# A nanobody against phosphopantetheine adenylyltransferase, variant by variant

The starting design is a nanobody that sits against bacterial phosphopantetheine adenylyltransferase, using all three CDR loops and part of its framework.

Target sequence: MTSVIYPGTFDPITNGHLDIIERSAVIFPRVLVAVANSPSKKPLFSLEERVELVRQSVVHLSNVEVFGFSDLLANVIKQHNISAIIRGVRTTTDFEYELQLAALNRLLTKGVDSLFFPPAEKWAFVSSTIVREIYLHGGDVAELVPVPVFNALKAR

Starting nanobody: EVQLLESGGGEVQPGGSLRLSCAASGFTYPPSAMSWYRQAPGKQREWVSTISLGGVTYYAESVKGRFTISRDNAKNTLYLQMSSLRAEDTAVYYCATYTPNPRSPFSEDKIYWGQGTLVTVKP

Structure prediction before any mutation:
Amino acid sequence: MTSVIYPGTFDPITNGHLDIIERSAVIFPRVLVAVANSPSKKPLFSLEERVELVRQSVVHLSNVEVFGFSDLLANVIKQHNISAIIRGVRTTTDFEYELQLAALNRLLTKGVDSLFFPPAEKWAFVSSTIVREIYLHGGDVAELVPVPVFNALKAR
Amino acid sequence: EVQLLESGGGEVQPGGSLRLSCAASGFTYPPSAMSWYRQAPGKQREWVSTISLGGVTYYAESVKGRFTISRDNAKNTLYLQMSSLRAEDTAVYYCATYTPNPRSPFSEDKIYWGQGTLVTVKP
Repeated sequence: MTSVIYPGTFDPITNGHLDIIERSAVIFPRVLVAVANSPSKKPLFSLEERVELVRQSVVHLSNVEVFGFSDLLANVIKQHNISAIIRGVRTTTDFEYELQLAALNRLLTKGVDSLFFPPAEKWAFVSSTIVREIYLHGGDVAELVPVPVFNALKAR
Repeated sequence: EVQLLESGGGEVQPGGSLRLSCAASGFTYPPSAMSWYRQAPGKQREWVSTISLGGVTYYAESVKGRFTISRDNAKNTLYLQMSSLRAEDTAVYYCATYTPNPRSPFSEDKIYWGQGTLVTVKP
């Protein structure tokens, strides 16, 4: 069974992330969404909150599993017998960075390749960073994030 | 060295128009997104509008229909065409850019800010 991993911080998950998860779930029999511990000093949501928000956002997808991790991604890949890494690519700048990361991950996992999804055009600018900045400065992000995320932001 | 330089601010009567510009330099590639924010005296900075590299636009409800964001990717310049200006639009307007941070795992963006340009709408 082909298993793919989609790693990220997801602080929070956005409609851009959800688009990529949904498209991966159509193609692959098993999709693991791996929520990384944040390198940020002040994440918007805790690791446990981010994992739960992702789970709620993908409840409609039967072949998607969600978990948190703090280990090196290459170790997680080996532990789960992963066939490929899913990454989103929004810009040319993203792609050059992602190629370097893909080469490193291939070396560390002894051959696990990265697959790149460009976003749907409507989500091309959407990142967790932009969502956080708009939210923290009084903007309405309802159209940029899944409903569970919007509800969690509203309750804050 | 990344630099963002806003211009085009000034004094205007209610109902008037202004066009703000933000010249962005020091980027190897155009930023993935660019935004306008504003801060009125004594208030918190608030989001105004965002435009993607591909031209997809988003607006705060308070400015929708009155402000138009645009960008020139060849010049790395962001614009805000403001019309039907009101006293509550008086603020320092800031340009911001979002680019992938190559030192951040999992593609978090780095944000660069300009120093702002003052727009005053007379009472």

Numbering is sequential along each chain. CDR1 lies along target residues Thr91 to Glu96, CDR2 covers target Phe125, and the framework meets target His137. CDR3 reaches from the target's Pro7 strand to its Thr129 helix. All structures here come from modelling, and the effects on binding are computed from them rather than measured.

Each variant is compared with the baseline, the best design so far. Substitutions are always in the nanobody.

## p.Phe106Ile/p.Ile111Asn

In CDR3, Phe106 rests on target Pro7, Gly8, Thr9 and Ala36, and Ile111 on target Thr129 and Glu133. Swapped into the baseline, this pair is predicted to impair binding severely. Ile106 keeps only Pro7 and Gly8, while Asn111 just grazes Glu133. Lost packing is the likely cost, though either substitution could be responsible.

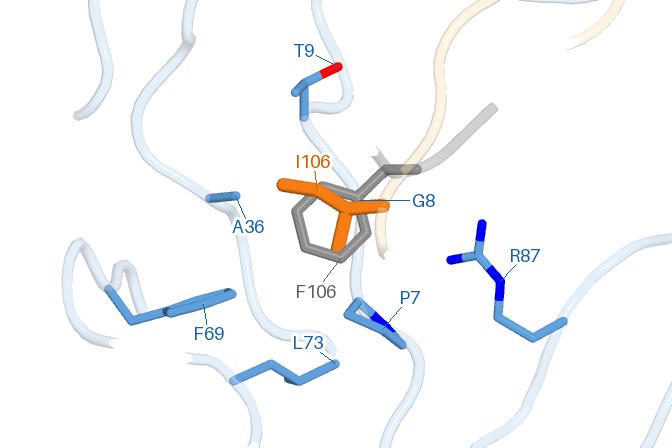
p.Phe106Ile near target Pro7, Gly8, Thr9 and Ala36, with the old side chain gray, the new one orange and target residues blue. Here and below, any dashes link polar atoms that lie close in one sampled model; the text follows the consensus of the predictions, so the two can differ.

## p.Pro102Met

CDR3's Pro102 leans on the target's helical Tyr97. Predicted binding after the substitution: about unchanged, so the baseline stays. Methionine meets the same ring, apparently gaining nothing from its length.

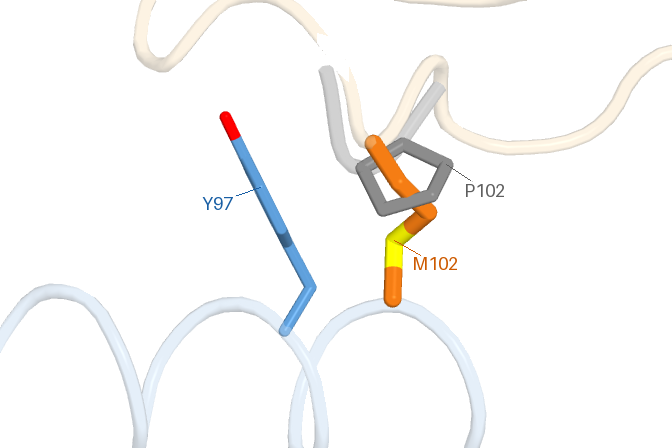
p.Pro102Met beside target Tyr97.

## p.Ser107Ile/p.Glu108His

In CDR3, Ser107 hydrogen-bonds to target Arg87 and Glu98. Glu108 hydrogen-bonds to target Thr9 and Thr129 and forms a salt bridge with Arg132. This variant is expected to bind far more weakly than the baseline. Ile107 lies against target Asp94, Tyr97 and Glu98, and His108 against Thr9, but this packing seems a poor replacement for the polar bonds.

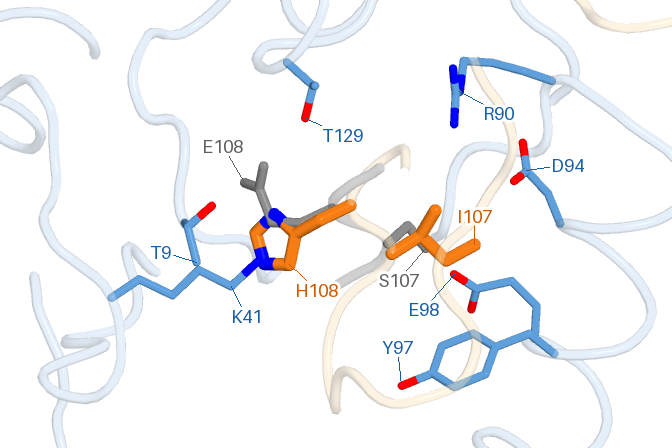
p.Ser107Ile/p.Glu108His among target Thr9, Asp94, Tyr97 and Glu98.

## p.Ser104Trp/p.Pro105Trp

CDR3's Ser104 makes a backbone hydrogen bond to target Tyr97, which its neighbor Pro105 only brushes. For two tryptophans here, the computed verdict is neutral, and neither is kept. The backbone bond survives, and Trp105 adds another to target Arg87 while contacting Pro7, Phe69 and Leu73. The contacts do not explain why this brings no gain.

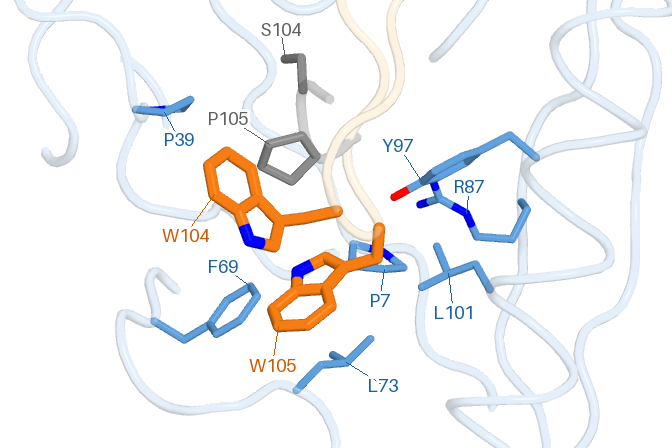
p.Ser104Trp/p.Pro105Trp near target Phe69, Leu73 and Tyr97, with the old binder laid onto the new pose.

## p.Glu108Arg

This substitution reverses the charge of Glu108, the partner of target Arg132, Thr9 and Thr129. Placed in the baseline, it impairs predicted binding. Arg108 loses the salt bridge and hydrogen bonds, merely skimming target Ser38, Ser40, Thr129 and Arg132. Like the histidine variant, it suggests that this spot suits an acid.

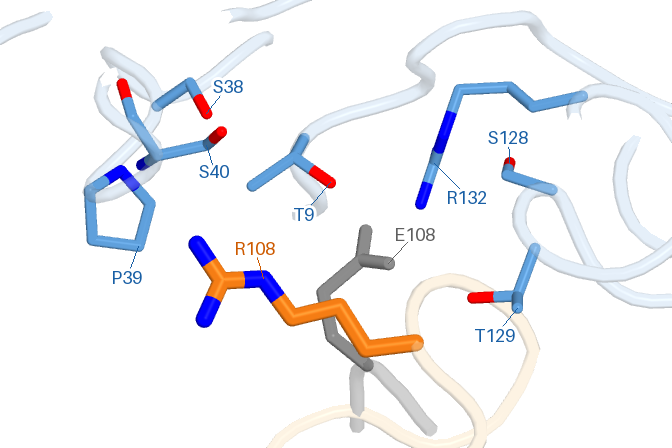
p.Glu108Arg near target Thr9, Thr129 and Arg132.

## p.Phe106Gln

Phe106, which covers target Pro7 to Thr9 and Ala36, now changes alone. Modelled binding with glutamine: much the same, so phenylalanine stays. Gln106 still touches target Gly8 and Thr9. The ring appears dispensable, so the earlier loss may reflect isoleucine's branched shape, p.Ile111Asn, or both.

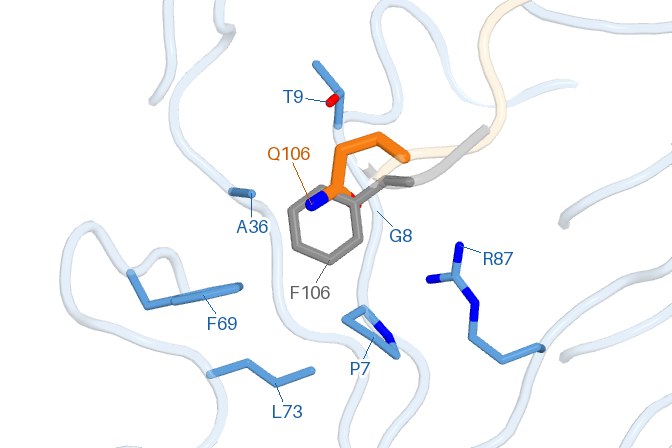
p.Phe106Gln beside target Pro7, Gly8, Thr9 and Ala36.

## p.Thr50Pro

Thr50 in CDR2 sits against target Phe125. The proline variant is predicted to bind on par with the baseline and is not carried forward. Pro50 keeps that contact. Nearby, binder Ser52 picks up target Ala124, and binder Val56 picks up target Lys122 and Phe125, without evident benefit.

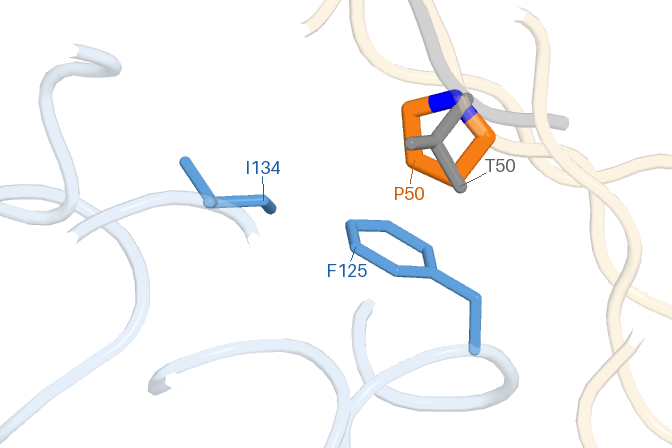
p.Thr50Pro with target Phe125 and Ile134.

## p.Val56Ile/p.Ser107Gly

CDR2's Val56 makes glancing contact with target Glu121 and Phe125, while CDR3's Ser107 bonds to target Arg87 and Glu98. The predicted verdict on this pair is favorable, and it becomes the baseline. The longer Ile56 reaches target Lys122, while Gly107 gives up serine's hydrogen bonds. Added packing, a more flexible loop, or both could account for the gain.

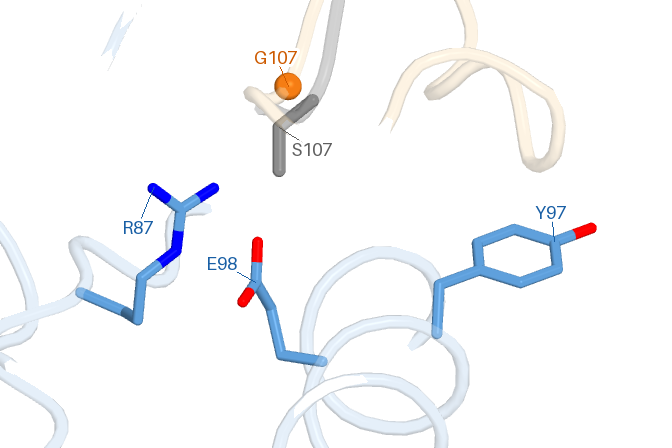
p.Ser107Gly near target Arg87, Tyr97 and Glu98.

## p.Ser52Leu/p.Asp109Trp

CDR2's Ser52 touches target Phe125. CDR3's Asp109 forms a salt bridge with target Arg90 and hydrogen bonds with Ser127 and, through the backbone, Thr129. Introduced into the baseline, these substitutions sharply weaken computed binding.

Trp109 spreads across the site and keeps the backbone bond, but loses the salt bridge and the Ser127 bond. Leu52 makes only faint contact, and binder Ala33 and Tyr58 come away from target Phe125. Lost charge pairing and excess bulk are both plausible causes.

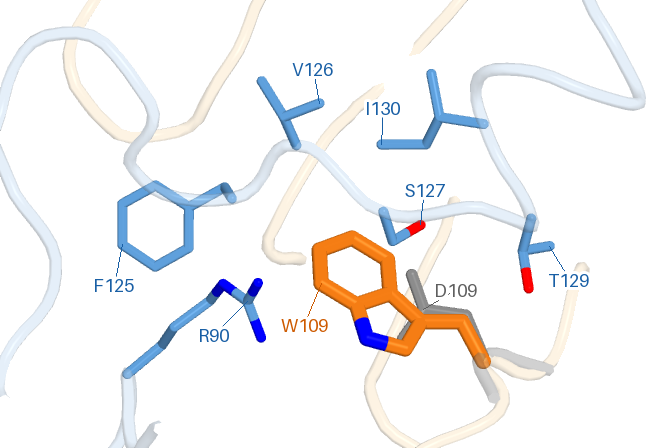
p.Asp109Trp among target Arg90, Phe125, Ser127 and Thr129.

## p.Ala33Ser/p.Gly107Ser

CDR1's Ala33 rests on target Phe125, while Gly107 hardly reaches target Arg87 and Arg90. Predicted binding with both serines: reduced. Ser33 loosens its hold on Phe125, and Ser107 regains its bonds to target Arg87 and Glu98. The aromatic ring may prefer alanine, or the loop may prefer glycine. Either way, added hydrogen bonds do not guarantee a better design.

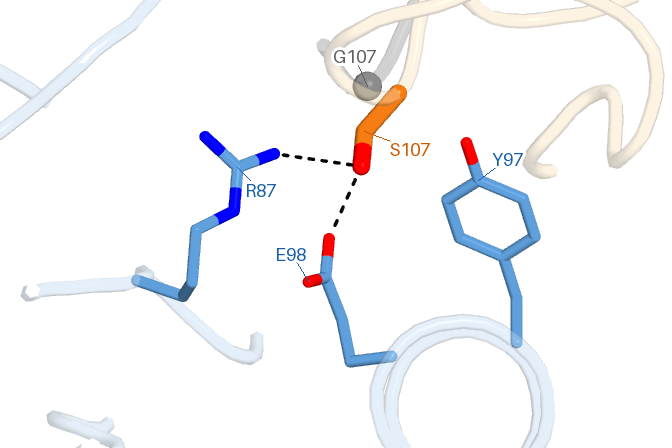
p.Gly107Ser near target Arg87, Tyr97 and Glu98.

## p.Ser32Asp

Ser32 in CDR1 lies at the fringe of target Arg90, Thr91 and Phe125. The aspartate variant is expected to bind more strongly, and becomes the baseline. Asp32 forms a salt bridge with target Arg90, hydrogen-bonds to Thr92 and presses against Phe125. Pairing an acid with that arginine probably drives the gain, although some CDR3 contacts also shift.

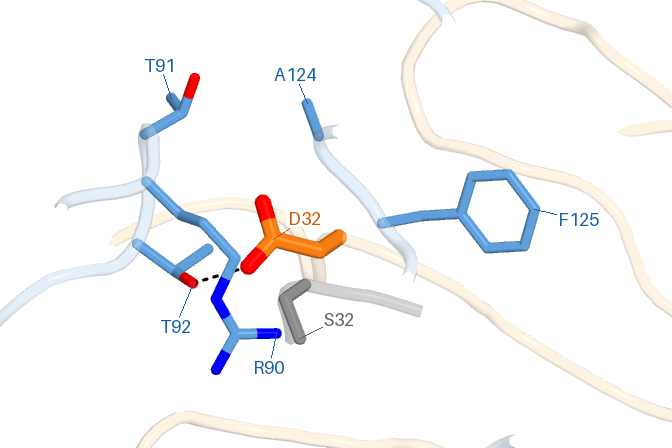
p.Ser32Asp beside target Arg90, Thr92 and Phe125.

## p.Ile56Thr

CDR2's Ile56 lies against target Lys122. Looking at threonine here, the modelled verdict is neutral, and isoleucine remains. Thr56 has no consistent target contact, which suggests that touching Lys122 contributes little in this baseline.

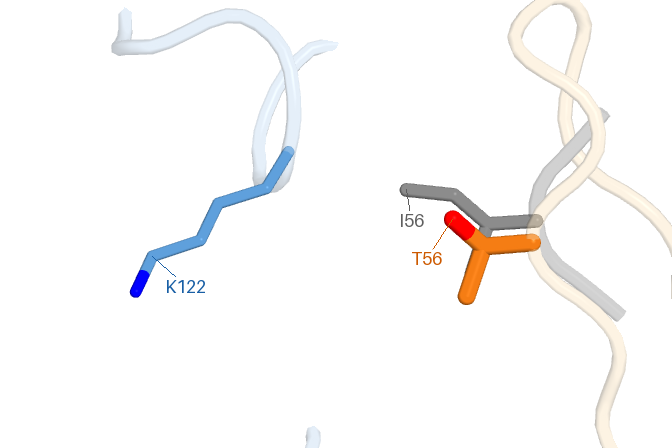
p.Ile56Thr with target Lys122.

## p.Tyr58Leu

Tyr58 in CDR2 contacts target Phe125, Glu143 and Leu144. Swapped into the baseline, leucine boosts predicted binding and is kept. It retains Phe125 and Leu144 but leaves Glu143, and binder Ile56 now reaches target Phe125 too. A smaller nonpolar side chain may let CDR2 settle better on this hydrophobic patch.

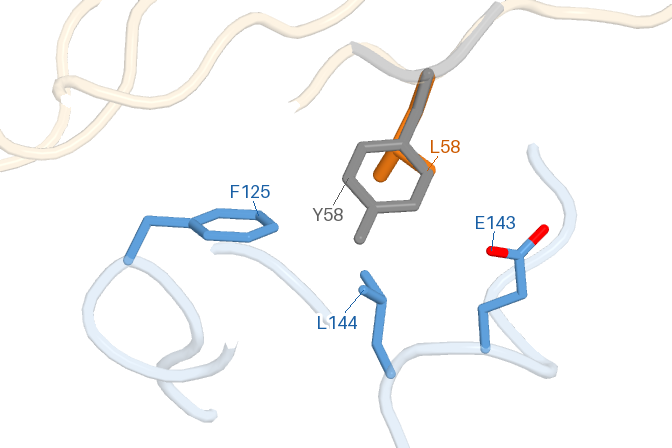
p.Tyr58Leu among target Phe125, Glu143 and Leu144.

## p.Ile56Glu

Ile56 now touches both target Lys122 and Phe125. Computed binding with glutamate: reduced. Glu56 stays against Lys122 without forming a salt bridge, and loses Phe125. Since threonine is tolerated in the earlier baseline, the cost may come from placing a charge beside the hydrophobic patch, or from losing the newer Phe125 contact.

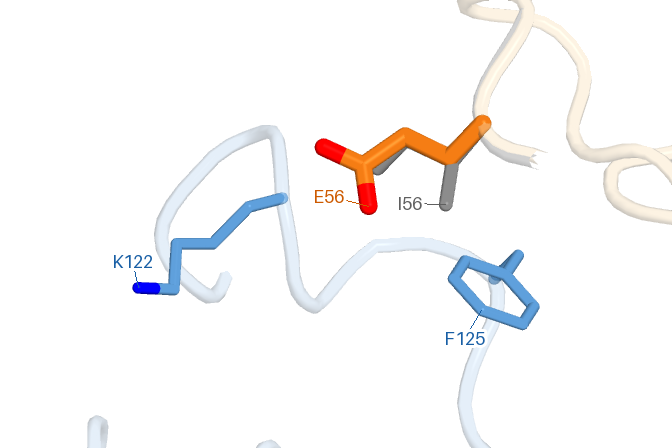
p.Ile56Glu with target Lys122 and Phe125.

## p.Tyr29Phe

CDR1's Tyr29 leans on target Thr92. The phenylalanine variant is predicted to bind about as well as the baseline, which stays. Phe29 only brushes target Thr91 and Thr92, so neither the hydroxyl nor close packing seems important here.

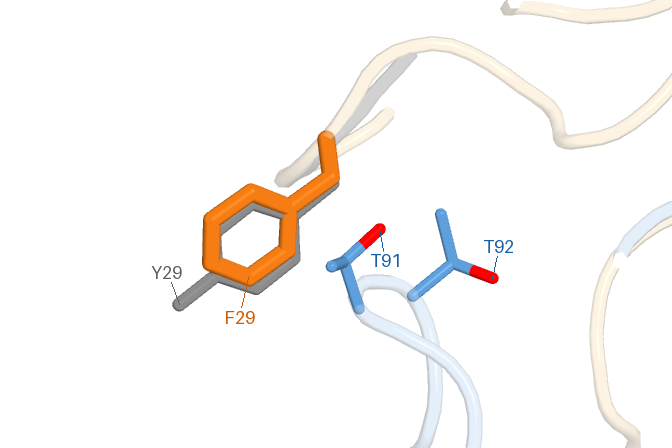
p.Tyr29Phe beside target Thr91 and Thr92.

## The overall best: p.Ser32Asp/p.Val56Ile/p.Tyr58Leu/p.Ser107Gly

This design is predicted to bind far better than the start, and its interface is modelled with confidence.

Final nanobody: EVQLLESGGGEVQPGGSLRLSCAASGFTYPPDAMSWYRQAPGKQREWVSTISLGGITLYAESVKGRFTISRDNAKNTLYLQMSSLRAEDTAVYYCATYTPNPRSPFGEDKIYWGQGTLVTVKP

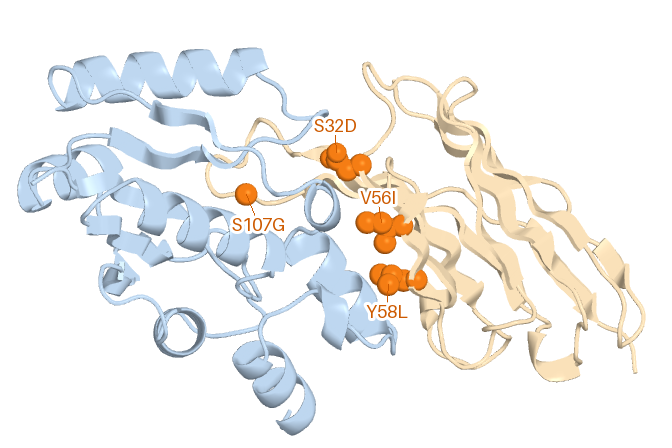
The final complex, with the target pale blue, the binder pale orange and side chains that differ from the start as orange spheres.

## What this target wants from a binder

The predictions favor acids facing the target's arginines: binder Asp32 and Asp109 at Arg90, and binder Glu108 at Arg132. Single substitutions support positions 32 and 108, while the evidence for 109 comes from a paired change.

Around target Phe125 and Leu144, they favor modest nonpolar side chains, most clearly binder Leu58, with Ala33 and Ile56 alongside. Glycine at binder position 107 and isoleucine at 111 also look useful, though neither is tested alone. Framework Tyr37, Arg45 and Trp47 contact target His137 but are never varied.

Binder positions 29, 50, 102, 104 and 105 tolerate the substitutions tried, and 106 accepts glutamine. The predictions argue against a positive charge at 108, an acid at 56, and trading CDR3's salt bridges for bulk.